User: The target is a flagellar basal body protein from Thermotogota.

Target sequence: MLRGIYTAAMGMLLDMSKLDVTANNLANVETVAYKRDKLAFRAYQDRAIYALPDRRQPIGNLTYSAVLDDVFLDSSMGTFMKTDNPMDFAIDGEGFFSLLGEDGVYYSRAGNFKLNEEGYLVNTDGLMVLDENNQPIRFESSYVVDADGYIRDPVGNVITRLGIYNFDDPGELRKIGYTLFQPTEESGQPVVADEFRILSGYVELSNVNAIDEMVNLIEAQRHFEISQKALTVSDETLAKLISQVGSLK

Starting minibinder: SSEEIKKVIESLEKAIKYIGRAQKEIKKVIIELMKDPSEENEKIIIELFKILMQLMSVLILLFRIKFKLQQ

Predicted complex (target, then binder):
Amino acid sequence: MLRGIYTAAMGMLLDMSKLDVTANNLANVETVAYKRDKLAFRAYQDRAIYALPDRRQPIGNLTYSAVLDDVFLDSSMGTFMKTDNPMDFAIDGEGFFSLLGEDGVYYSRAGNFKLNEEGYLVNTDGLMVLDENNQPIRFESSYVVDADGYIRDPVGNVITRLGIYNFDDPGELRKIGYTLFQPTEESGQPVVADEFRILSGYVELSNVNAIDEMVNLIEAQRHFEISQKALTVSDETLAKLISQVGSLK
Amino acid sequence: SSEEIKKVIESLEKAIKYIGRAQKEIKKVIIELMKDPSEENEKIIIELFKILMQLMSVLILLFRIKFKLQQ
Repeated sequence: MLRGIYTAAMGMLLDMSKLDVTANNLANVETVAYKRDKLAFRAYQDRAIYALPDRRQPIGNLTYSAVLDDVFLDSSMGTFMKTDNPMDFAIDGEGFFSLLGEDGVYYSRAGNFKLNEEGYLVNTDGLMVLDENNQPIRFESSYVVDADGYIRDPVGNVITRLGIYNFDDPGELRKIGYTLFQPTEESGQPVVADEFRILSGYVELSNVNAIDEMVNLIEAQRHFEISQKALTVSDETLAKLISQVGSLK
Repeated sequence: SSEEIKKVIESLEKAIKYIGRAQKEIKKVIIELMKDPSEENEKIIIELFKILMQLMSVLILLFRIKFKLQQ
């Protein structure tokens, strides 16, 4: 009895993890350059089984398996949308913008930039966009960014070049916030990208497919519903059995 | 009007966010109760899963409404 409810509870907590990932993706479908999260089903099952130190805690061990979430990044490119803002940029091809973060360089596909009060190019969070020399970029509304990422004044002189970097395995990047990434051992270290075009006046949309995510959400709910109703029916059936036994003769 | 629809969508996004937070907190309670098994805790876990099911249904409906308004 106790073991059966905990097995069903672990399955339902996995369904909750699926719902959480899908709901987060859906919540960010309109977020510039958002990269959807993916749930690794086999990793969840393996960790759920092996997180039970059955030799140390007889029943409490089953509860550890339900808390392990392995989330991976779908780094595929989103579609591009033309905007009215000349300070919006999209990367057509490989690569990430570099930005100055609190604890190092952050990387992002989101190119919806603005100017801060000091005239520096910043993202929506106020993080400074970095050039190819890892320096903040002083930008003016008269400057133009060409397809190779060079920033030019109105005369045509090169001011600097956007710092665009690539990774061996972008799916292994660590997500920080919504659209910011840091390298991991598995992702590899940043290398200068050279297979890209900068599209001025465009933003990269999220790679979330709202229809697919909504289907995944409904499927997770239906699987959860079947399990929840099975638990309710089992509880009611036991209560009826106890009542019927008590009323015999 | 476009501005009124935008305000409605922002409110829906807040509601979706808060429901997600409530589900995460309820999940934490279930996990804690599973660490201390008893017949009473089993019954509480079953009731908490019923609540989670209701929240999932509300969440899905809020997403459907949001997407209809964005068309």

All structures and binding effects here come from computation, not measurement.

The first step is L59R. The binder's Leu59 only grazes the target's Leu19 and Ala23. What happens?

Reply: It scores far below the starting design, which remains the template. No reliable binding arrangement emerges, so contacts cannot explain the drop. A long, charged side chain may sit poorly beside these nonpolar residues.

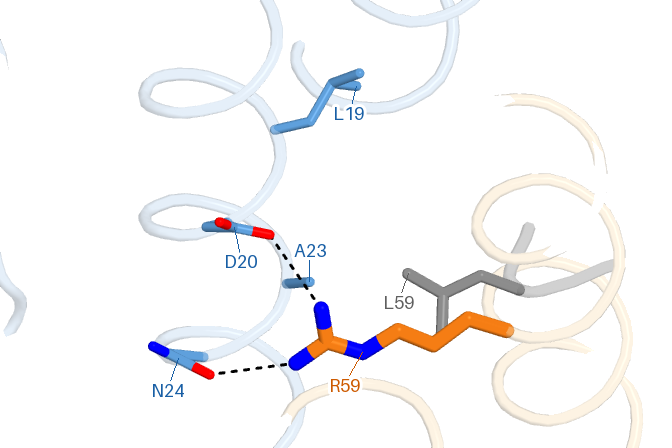
L59R near target Leu19, Asp20, Ala23 and Asn24, with the old side chain gray, the new one orange and target residues blue. The close-ups each come from a single predicted structure, whose polar contacts are dashed; the text follows the consensus of the predictions, so the two can differ.

User: What about Q70N? Gln70 just brushes the target's Glu30.

Reply: The two designs score about level, so the template stands. The shorter amide hydrogen-bonds to Glu30, but such a peripheral bond probably gains little over one to water.

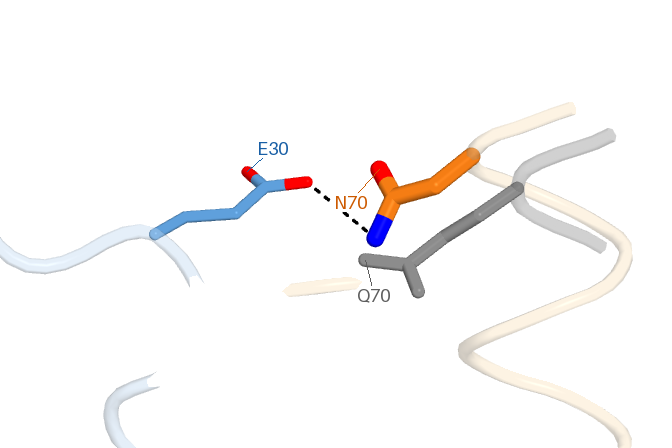
Q70N beside target Glu30.

User: Ile60 rests against the target's Leu217, Ile218 and Gln221. How does I60T fare?

Reply: It scores below the template. Threonine keeps Leu217 and hydrogen-bonds to Gln221, but loses Ile218. The polar bond apparently cannot replace the lost hydrophobic packing.

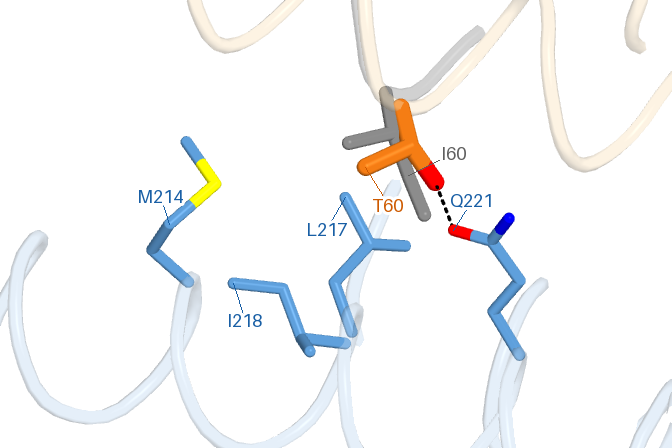
I60T with target Met214, Leu217, Ile218 and Gln221.

User: And I60F, replacing that same isoleucine?

Reply: This falls far below the template, with no dependable model of the complex. The rigid ring may be too bulky. Together with threonine, it suggests that this spot needs both nonpolar character and a particular size.

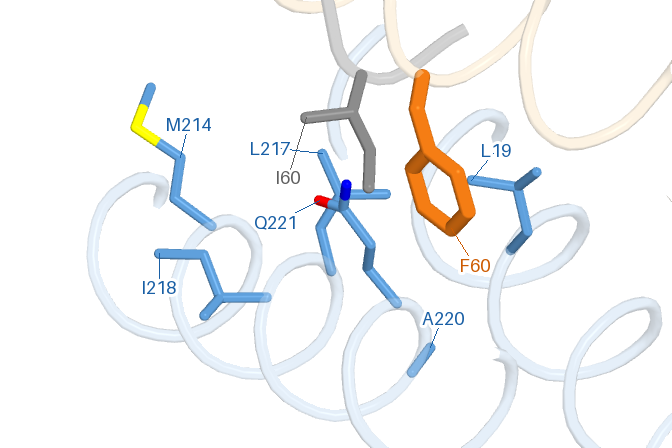
I60F among target Leu19, Met214, Leu217, Ile218, Ala220 and Gln221.

User: Phe49 nestles among the target's Ala9, Met12, Leu13 and Phe224. What does F49Y do?

Reply: The mutation scores far below the template, and the binder's placement becomes uncertain. Tyrosine adds only a hydroxyl, which this hydrophobic pocket plausibly has neither room nor a partner for.

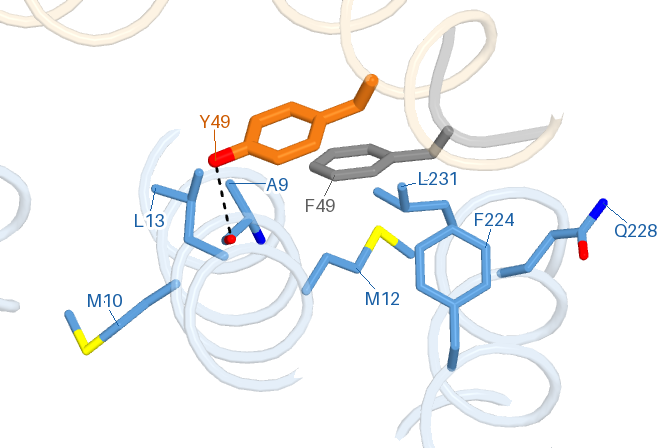
F49Y with surrounding target residues, including Ala9, Met12, Leu13 and Phe224.

User: Next is M53N. Met53 lies against the target's Gln221, Phe224 and Glu225.

Reply: It scores above the template and replaces it. Asn53 hydrogen-bonds to Gln221 while still touching Phe224 and Glu225. The binder's Phe49 also trades target Leu13 for Leu231. A compact amide seems to suit this partly polar patch better than methionine.

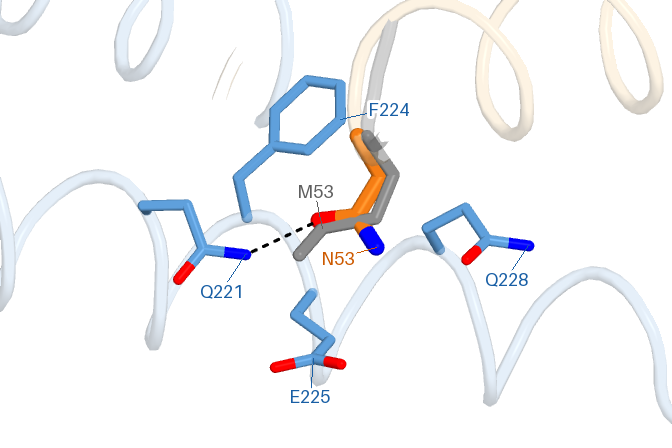
M53N facing target Gln221, Phe224, Glu225 and Gln228.

User: Does K17R matter? The binder's Lys17 has no consistent contact with the target.

Reply: The score is essentially unchanged, and the template stays. Arginine finds no lasting partner either, as expected of a like-for-like swap away from the interface.

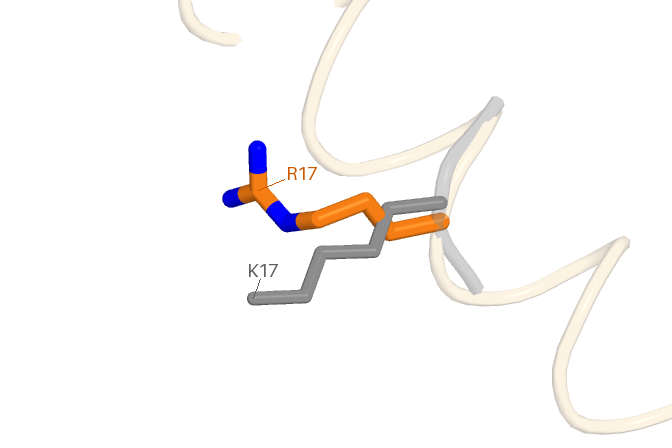
K17R, with no target residue close enough to draw.

User: Phe63 spans the target's Ala23, Leu26, Ala27, Met214 and Leu217. What about F63L?

Reply: That scores below the template. Leucine holds the first three but loses Met214 and Leu217. New contacts elsewhere, including a hydrogen bond from binder Lys66 to the target's Ala27 backbone, do not compensate. The ring's reach probably lets it bridge both stretches of the target.

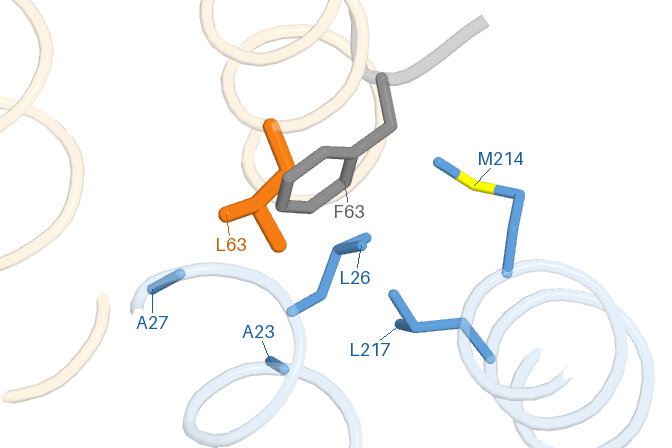
F63L between target Ala23, Leu26, Ala27, Met214 and Leu217.

User: What does L59R do with Asn53 in place? Leu59 still only skims target Leu19 and Ala23.

Reply: It scores below the template, though by less than before. Arg59 now forms a salt bridge with the target's Asp20. That pairing may not repay the cost of drawing a charge out of water beside nonpolar residues.

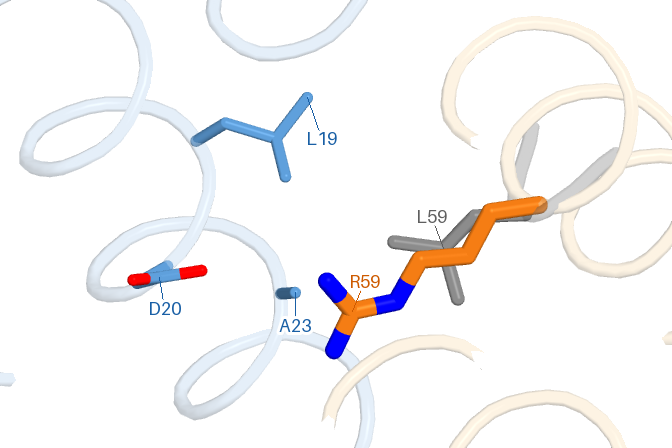
L59R alongside target Leu19, Asp20 and Ala23.

User: In this template, Phe67 leans on the target's Ala210. How does F67R compare?

Reply: It comes out about even and is not kept. Arginine makes only glancing contact with Ala210 and Ile211, and binder Phe49 loses target Leu231. The ring at 67 seems to add little predicted binding.

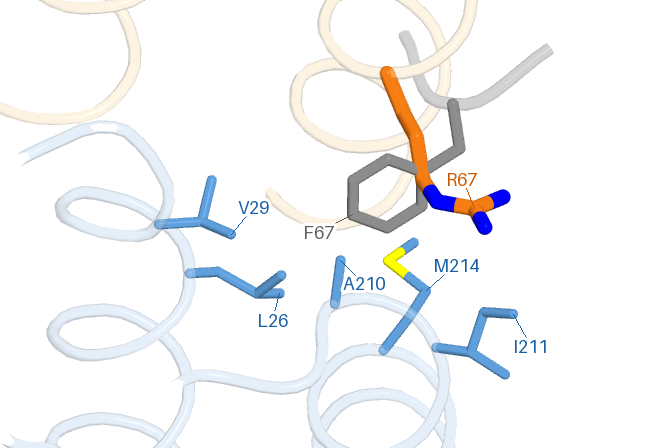
F67R near target Leu26, Val29, Ala210, Ile211 and Met214.

User: And P37L? Pro37, in the binder's loop, hardly reaches the target's Tyr6.

Reply: There is no real change in score, so proline stays. Leucine settles against Tyr6, but other contacts shuffle: binder Ile46 gains target Leu231, for instance, while binder Glu42 loses target Leu2. Gains and losses may cancel.

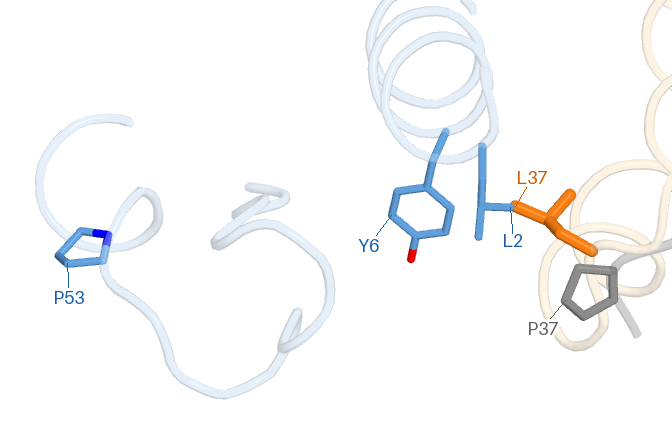
P37L next to target Leu2, Tyr6 and Pro53.

User: Gln23 lightly touches the target's Met16 and Leu19. What comes of Q23Y?

Reply: The result scores below the template. Tyrosine contacts Met16, Leu19 and Asp20 and hydrogen-bonds to the Met16 backbone, so its own contacts do not explain the decline. Its bulk may shift the binder, whose Lys27 loses target Leu13 and whose Glu42 loses target Leu2.

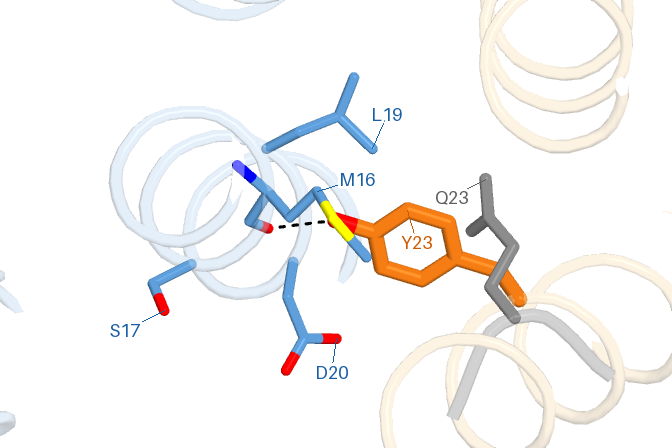
Q23Y with target Met16, Ser17, Leu19 and Asp20.

User: Asn53 hydrogen-bonds to the target's Gln221 and touches Phe224 and Glu225. What about N53V?

Reply: Valine scores below asparagine, which stays. It keeps Phe224 and Glu225 and adds Gln228, but cannot form the hydrogen bond. Both nonpolar residues seen here trail the amide, which suggests that the bond to Gln221 matters.

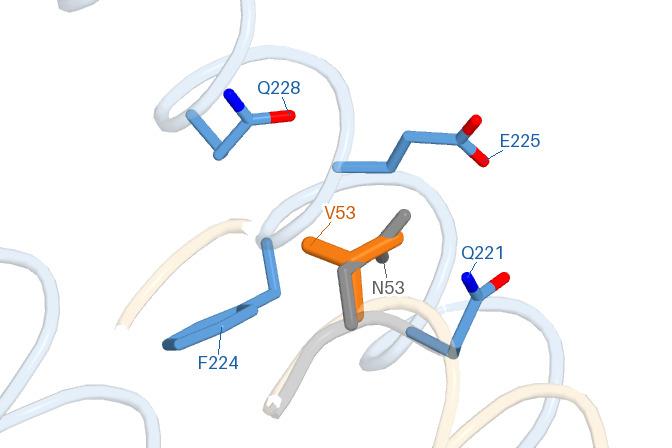
N53V opposite target Gln221, Phe224, Glu225 and Gln228.

User: How about F67I, replacing the ring that touches target Ala210?

Reply: It roughly ties with the template and is set aside. Isoleucine meets the target's Leu26 and Met214 instead. Aromatic, charged and branched side chains all fare alike here, so this edge position looks tolerant.

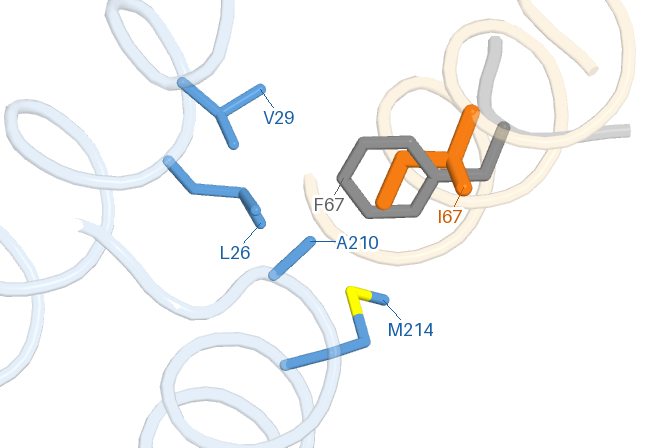
F67I near target Leu26, Val29, Ala210 and Met214.

User: Leu52 sits against the target's Met16 and Phe224. What does L52A do?

Reply: This scores above the template and becomes the new one, retaining Asn53. Alanine still touches both residues. Elsewhere, the binder's Lys24 gains target Asp20, Ile31 gains target Leu13, and Phe49 gains target Met16. Removing bulk likely lets the binder's helices settle closer.

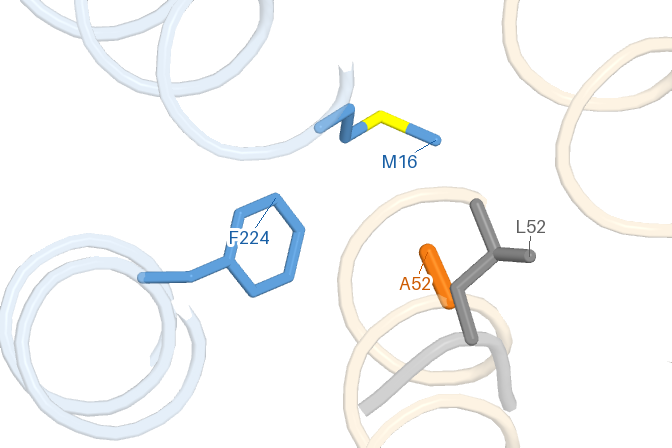
L52A beside target Met16 and Phe224.

User: Lys27 touches the target's Met16 and hydrogen-bonds to Ser17. How does K27R do?

Reply: It scores on a par with the template, so lysine stays. Arginine keeps both interactions and adds a hydrogen bond to the target's Leu13 backbone. Either long, basic side chain seems adequate.

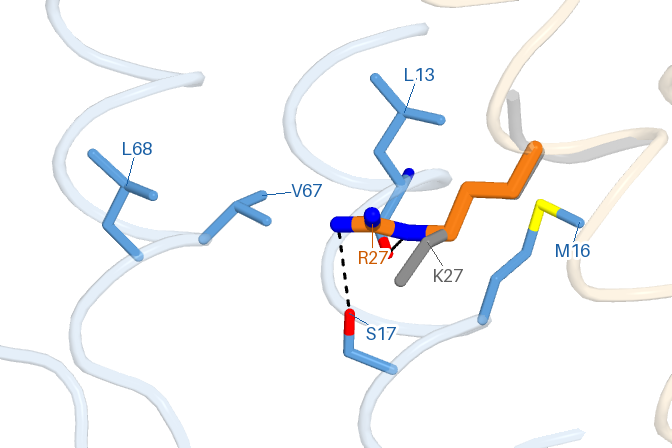
K27R with target Leu13, Met16, Ser17, Val67 and Leu68.

User: Which design is best overall, and what does this target want?

Reply: The best carries M53N and L52A. It scores far above the start, and its interface is predicted with confidence.

Final sequence: SSEEIKKVIESLEKAIKYIGRAQKEIKKVIIELMKDPSEENEKIIIELFKIANQLMSVLILLFRIKFKLQQ

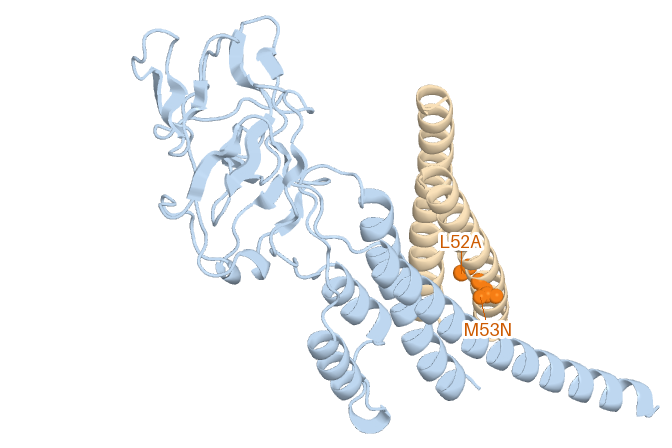
The final complex, with the target pale blue, the binder pale orange and the changed side chains as orange spheres.

The predictions favor a hydrophobic strip on the binder's second helix. It needs phenylalanine at 49 for the pocket around target Met12, Leu13 and Phe224, isoleucine at 60 against target Leu217 and Ile218, and phenylalanine at 63 to bridge target Leu26 and Met214. Within that strip, they favor a small residue at 52 and an amide at 53 that can hydrogen-bond to target Gln221.

The binder's Ile30, Met34, Ile46 and Met56 also line the modelled interface, and its Lys24 forms a salt bridge with target Asp20, though none of these is tested by mutation. Binder positions 17, 27, 37, 67 and 70 tolerate the substitutions tried.

The predictions argue against tyrosine at 23 or 49, arginine at 59, threonine or phenylalanine at 60, leucine at 63, and methionine or valine at 53. An extra hydrogen bond or salt bridge does not by itself improve predicted binding, and seems to help only where the surrounding fit is preserved.